User: How does this starting nanobody sit on its target, a thioredoxin family protein from Flavobacterium?

Target: MNKTLLFLLFIFSGYLHAQGVEWKTNINDAIVLSSKTRKPMLILFTANNLDRELQSQVFNTYDFTDWAKKEVILVRLDLSDSALDEQTKEDNMKLKNAFGVNQIPTVCYTKANFRNNKTTFQFMGKVIYDHKGLRSWMNQSENVLNHEEITD

Nanobody: EVQLQASGGGFVQPGGSLRLSCAASGSISSIDAIGWFRQAPGKEREFVSAISTGRDRASYYADSVKGRFTISRDNSKNTVYLQMNSLRAEDTATYYCAPILILGGRPVYGYWGQGTQVTVSS

Co-folded model of the target and the binder:
């Protein structure tokens, strides 16, 4: 194997890192991972592609992607997704209503713990996009995420 | 969103009784049940009892409290009660009420609001 194989391995490795932002679409999968990794969930409630501006201006940026890999479990709950089974649609709507999400899109930050066959949620806060780009989004998100750590 | 507030704690002798209240603000139709949990100093929070928000009013109890505690719901006051009888020293804890969701057939427990202290001591 020669320089061509080395080059392909480098491209493949870079591809995996660039593709590494996975949005979970099932809350139960996200709960398990959040508990295991001790990372909060970033739960995006959306429908009818209404998150397109937030996606393009924030979520699809390199700086957000790099931050998200380290700091959160990404969850996208599309309330209009016809491919979801009925139980998943019901679960998504229950969660939306329980978090008091009254407009779309909205992000909820929540920490999940799984102990003794029990799952618990600690709701940390909501962020609604103010249309002011990545820096504003990150400031609001960090305020929500860091509030819990200050209460010691 | 549903906000829950626990109250009714106090100081009581062994064998005594207390009734805790969990007042809901907002629509409880957005959750599947309201549950009581307790945490003693140095211990993990544990499940005590729960009642369905549905018409069946199904109620559930931890083994340690069955026969001594009774959970009930008053729709007109949007309030859940925990009647605690035959109290023991090991029932001493901060009691919390919290919303419960059934997601994918599994209960998920929220911890919203402050607890109320129950102290059972001679």
């Amino acid at each position: 194997m020669n320089k061509t194989l080395l080059f392909l391995l480098f491209i493949f490795s870079g591809y995996l890192h660039a593709q590494g932002v996975e949005w979970k679409t099932n809350i139960n999968d996200a709960i398990v991972l959040s508990s295991k990794t001790r990372k909060p969930m970033l739960i995006l409630f959306t429908a009818n592609n209404l998150d397109r501006e937030l996606q393009s201006q924030v979520f699809n940026t390199y700086d957000f992607t790099d931050w998200a890999k380290k700091e959160v479990i990404l969850v996208r709950l599309d309330l209009s997704d016809s491919a979801l089974d009925e139980q998943t649609k019901e679960d998504n709507m229950k969660l939306k209503n329980a978090f008091g999400v009254n407009q779309i899109p909205t992000v909820c930050y929540t920490k999940a713990n799984f102990r003794n066959n029990k799952t618990t949620f600690q709701f940390m806060g909501k962020v609604i996009y103010d249309h002011k780009g990545l820096r504003s989004w990150m400031n609001q998100s960090e305020n929500v995420l860091n509030h819990e750590e200050i209460t010691d | 969103e549903v906000q829950l507030q626990a109250s009714g704690g106090g100081f009581v002798q062994p064998g005594g009784s207390l009734r805790l209240s969990c007042a809901a603000s907002g629509s409880i139709s957005s959750i599947d049940a309201i549950g009581w949990f307790r945490q003693a100093p140095g211990k993990e929070r544990e499940f005590v009892s729960a009642i369905s928000t549905g018409r069946d009013r199904a109620s559930y109890y931890a083994d340690s409290v069955k026969g001594r505690f009774t959970i009930s719901r008053d729709n007109s006051k949007n309030t859940v009660y925990l009647q605690m009888n035959s109290l023991r020293a090991e029932d001493t804890a901060t009691y919390y009420c919290a919303p419960i969701l059934i997601l994918g057939g599994r209960p998920v427990y929220g911890y919203w609001g402050q607890g109320t202290q129950v102290t059972v001591s001679s």

Model: Nothing here has been assayed, so every structure and binding effect is a model's prediction. Numbering runs sequentially along each chain.

On the target's helical surface, CDR1 residue S30 rests against N97, and D32 forms a salt bridge with K94. In CDR3, L101 meets target A98, while residues 102 to 104 engage target K94 and D91. Along a target strand, binder V108 contacts T119 and F121, and Y109 pairs with both, backbone to backbone. Framework residues E44 and R45 reach target R115, N116 and K118. This design is our first reference.

User: Is the variant with S30G, G54S and P107L an improvement?

Model: No, it's predicted to be a large step backward. S30 touches target N97 in the reference, P107 only grazes target T119, and G54 has no steady partner. The variant can't be placed reliably, so the cause is unclear.

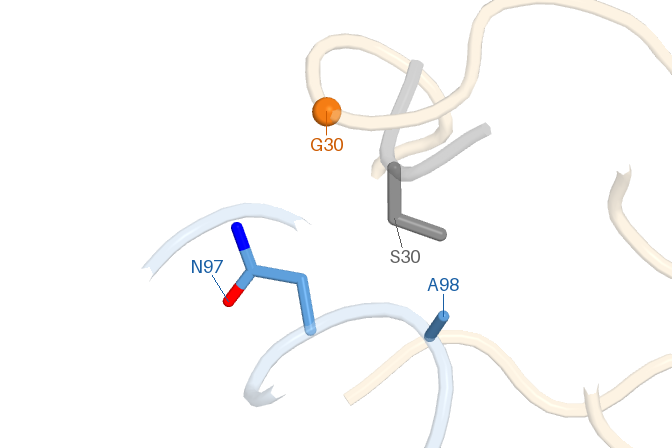
S30G beside target N97 and A98, with the old side chain gray, the new one orange and target residues blue. Each close-up shows one of several predicted models, with close polar atoms joined by dashes; the text follows the consensus of the predictions, so the two can differ.

User: Does D32W cost us anything?

Model: Yes, much of the predicted binding is lost, and the pose becomes uncertain. Tryptophan is bulky and neutral, so it can't replace aspartate's salt bridge to target K94, which probably explains the loss.

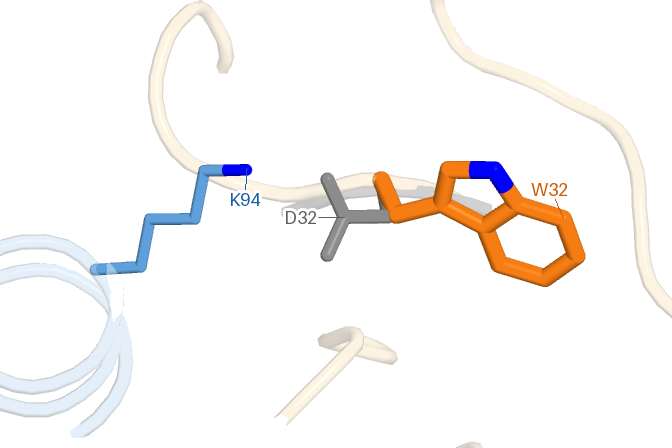
D32W beside target K94.

User: How does G104M change predicted affinity?

Model: It falls sharply, with no dependable pose. G104 hydrogen-bonds to target D91 through its backbone. Glycine permits unusual backbone angles and takes little room, so methionine may strain or crowd this part of CDR3.

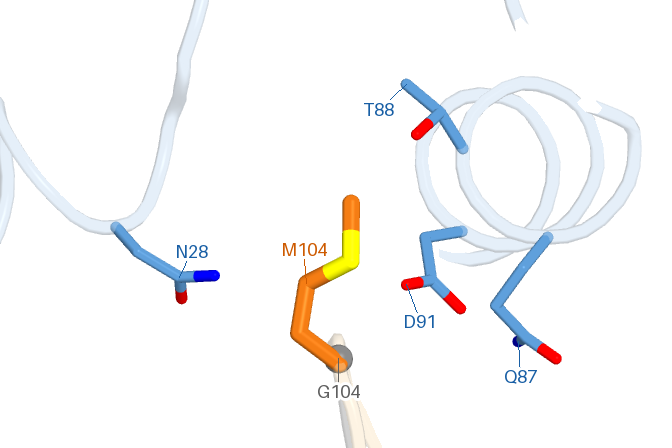
G104M with target N28, Q87, T88 and D91.

User: Do I31W, L101R and Y109N improve on the reference?

Model: No, the prediction is far worse and the placement uncertain. I31 only brushes target A98, but L101 rests on it, and Y109 lies against target K118. Making those two contact residues charged or polar may weaken the packing, though the three mutations can't be separated.

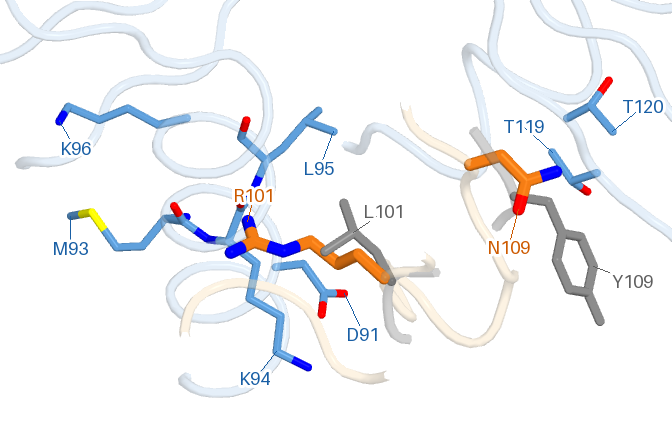
Y109N and L101R overlaid on the reference pose, near target K94, L95, T119 and T120.

User: Is there a cost to L103N, G104N and R106L?

Model: Yes, a large predicted loss, again without a trustworthy pose. L103 and G104 both engage target D91, while R106 skims target F114 and T119. Losing leucine's bulk and glycine's flexibility together could unsettle the loop.

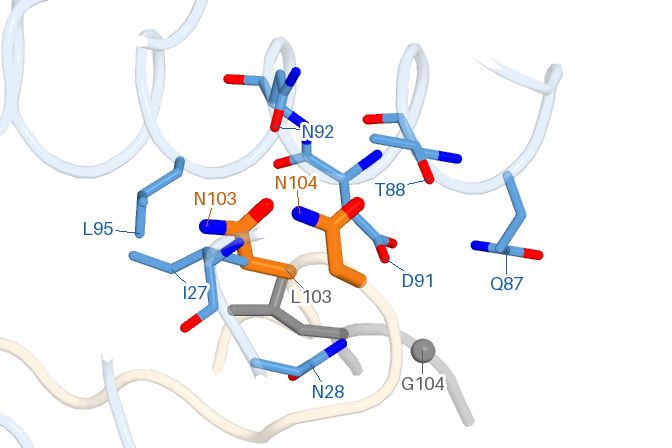
L103N and G104N overlaid on the reference pose, near target I27, N28, D91 and L95.

User: What happens with S30T and G110L?

Model: Predicted affinity rises, and this becomes the reference. T30 keeps serine's contact with target N97. G110 hardly reaches target F121, whereas leucine settles against its ring. That hydrophobic contact is a plausible source of the gain, though neither mutation appears alone.

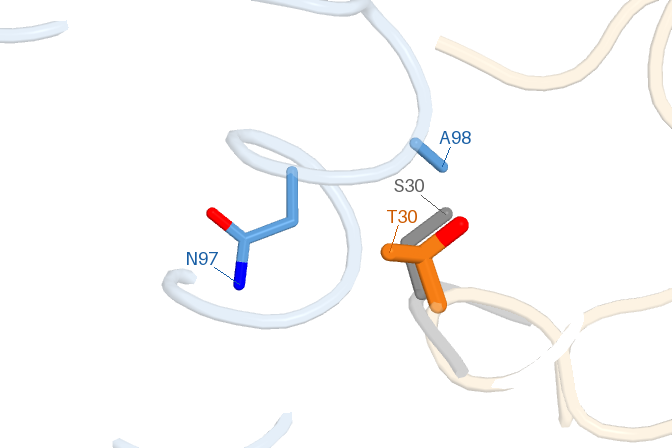
S30T beside target N97 and A98.

User: Is Y109L an improvement?

Model: No, it's predicted to be on par, so Y109 stays. Leucine loses the contact with target K118 but keeps T120 and the backbone bonds to T119 and F121. The aromatic ring appears dispensable.

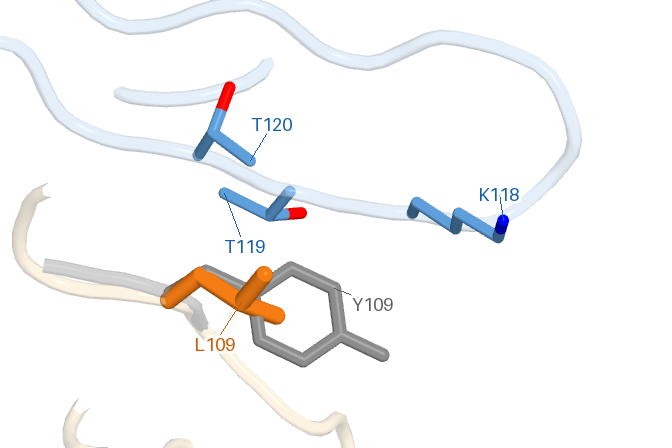
Y109L along target K118, T119 and T120.

User: Do I102F, R106K and Y109M cost any binding?

Model: No, they gain predicted binding, and all three enter the reference. F102 keeps the backbone bond to target K94. M109 retains the strand pairing and target K118 but lets go of T120, and K106 loses arginine's faint contacts. Binder L101 also gains a contact with target K94, but these small shifts don't clearly explain the improvement.

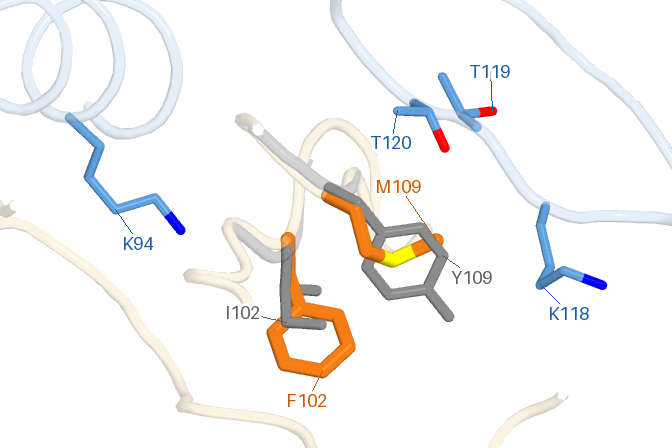
Y109M and I102F with target K94, K118, T119 and T120.

User: Describe the change from L110R.

Model: Predicted affinity falls steeply, and no reliable pose remains. Leucine lies against target F121, so this site probably favors a compact hydrophobic side chain over a long, charged one.

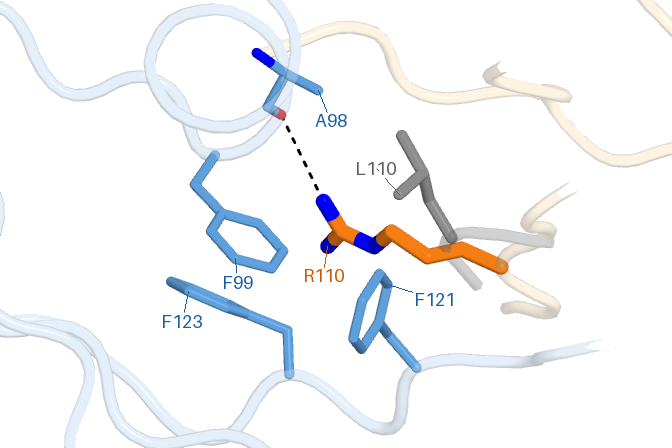
L110R among target A98, F99, F121 and F123.

User: Is the F102I, L103V and Y111L variant better?

Model: No, it's a large predicted step backward. I102 keeps the bond to target K94, while V103 holds target D91 but trades I27 for L95. Y111 only brushes target F121; L111 bonds to its backbone and touches T120. Binder W112 moves from target T120 to F99 and F123, and L101 loses target K94. The end of CDR3 seems to shift into a poorer arrangement despite its new contacts.

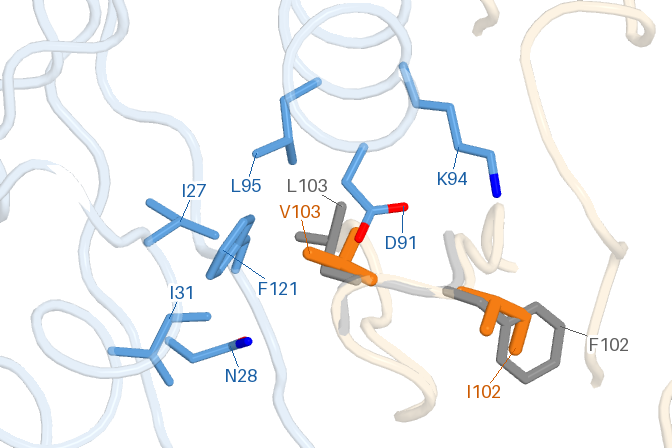
L103V and F102I near target I27, D91, K94 and L95.

User: Do we lose anything with F102I and V108L?

Model: Yes, predicted binding drops. I102 still bonds to target K94, and L108 touches target T119 and F121 as valine does. Binder K106 and P107 gain contacts with target N117 and T119, but L110 slips from target F121 to A98. That slip may be the cost, and either mutation could cause it.

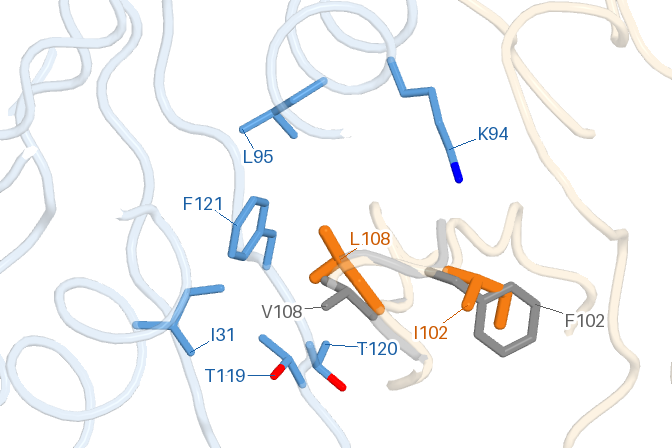
V108L and F102I near target K94, L95, T119 and F121.

User: How does predicted affinity respond to F102R, G104T and Y111V?

Model: It falls a long way. R102 and T104 keep their backbone bonds, and threonine adds hydrogen bonds to target N28 and D91 plus contact with Q87. V111 pairs with the target's F121 backbone and touches T120, while binder M109 loses target K118 and W112 loses target T120. As with the Y111L combination, the strand contacts rearrange, perhaps outweighing the new bonds.

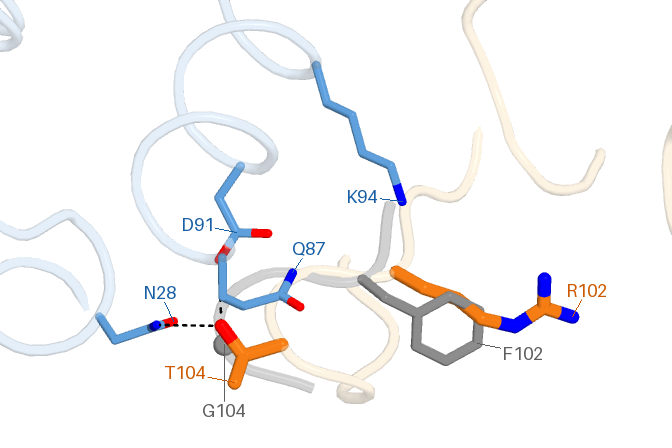
G104T and F102R with target N28, Q87, D91 and K94.

User: Does G104R improve on the reference?

Model: No, it's predicted to be a step backward. Arginine keeps the bond to target D91 and adds a salt bridge to D85, a hydrogen bond to T88 and contact with Q87. Those contacts don't explain a loss. Every variant replacing G104 so far does worse, suggesting that the loop's shape depends on glycine.

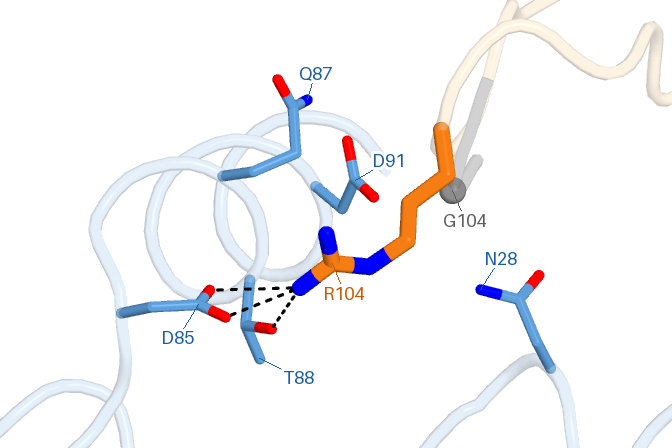
G104R with target N28, D85, Q87, T88 and D91.

User: Does L103M carry a cost?

Model: Yes, predicted binding is lost. Leucine touches target I27 and D91, but methionine keeps only D91. The branched side chain probably fits this partly hydrophobic spot better.

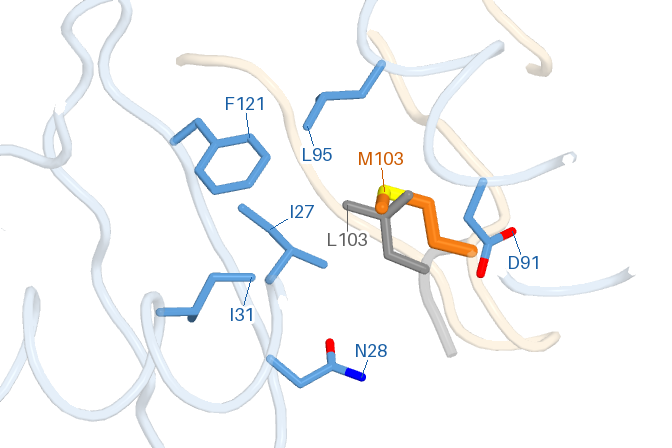
L103M among target I27, D91, L95 and F121.

User: What is the effect of Y111G?

Model: Predicted affinity rises, making this the reference. Tyrosine only grazes target F121, and glycine makes similarly light contact with T120 and F121. The gains lie in the framework, where F37 now meets target K118 and E44 rests against target N116. Removing the ring may let the nanobody sit closer.

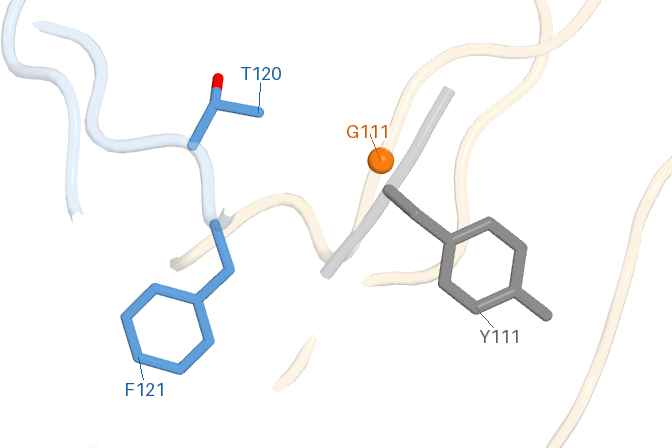
Y111G beside target T120 and F121.

User: Are T30I and M109R an improvement?

Model: No, the prediction is worse. I30 still touches target N97, and R109 keeps methionine's contacts while adding hydrogen bonds to target T119 and T120. However, binder F37 and R45 lose target K118, and E44 loses its packing with target N116. Arginine beside the positive K118 may push the framework away, though T30I could also contribute.

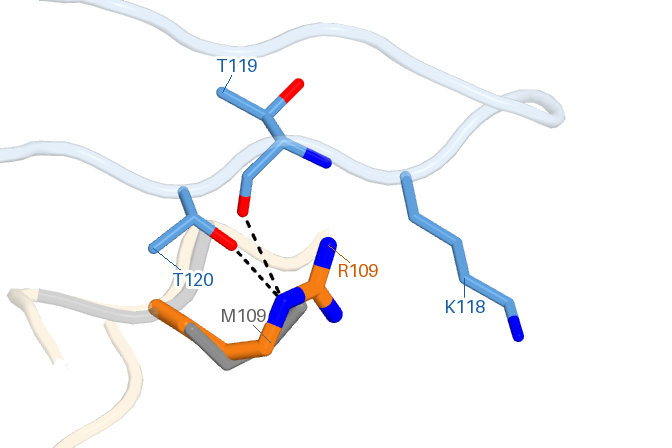
M109R along target K118, T119 and T120.

User: Which design is best overall?

Model: The Y111G variant, which also carries S30T, I102F, R106K, Y109M and G110L. It has a confidently modelled interface and is predicted to bind far better than the start.

Final design: EVQLQASGGGFVQPGGSLRLSCAASGSISTIDAIGWFRQAPGKEREFVSAISTGRDRASYYADSVKGRFTISRDNSKNTVYLQMNSLRAEDTATYYCAPILFLGGKPVMLGWGQGTQVTVSS

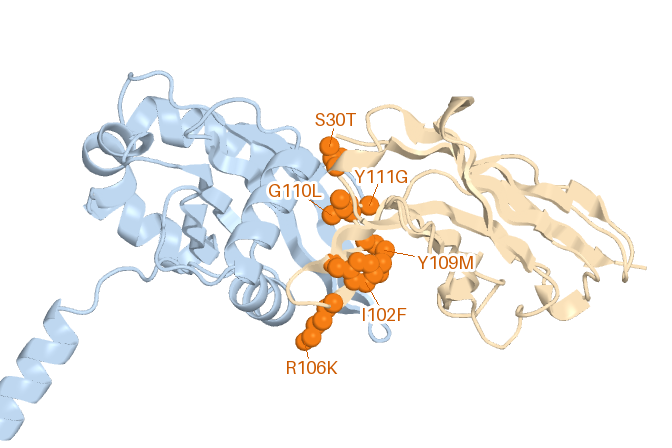
The final complex, with the target pale blue, the binder pale orange and side chains that differ from the start as orange spheres.

User: What does this target want from a binder?

Model: The predictions favor holding its helical surface and its strand together. On the helical side, that means aspartate at binder position 32 for target K94, leucine at 103 and glycine at 104 beside target D91. The best design also has T30 against target N97, L101 against target K94, L95 and A98, and F102 bonding to K94 through its backbone, though those choices aren't tested singly.

Along the strand, the predictions favor V108 and L110 against target F121, with a tyrosine, leucine or methionine at 109 pairing its backbone with target T119 and F121. Glycine is preferred at 111, apparently helping framework residues F37, E44 and R45 hold target R115, N116 and K118.

They argue against tryptophan at 32, any side chain at 104, methionine at 103 and arginine at 110, and less firmly against polar or charged residues at 101 and 109. Extra hydrogen bonds and salt bridges are not enough in these models, where keeping CDR3 and the framework well seated seems to matter more.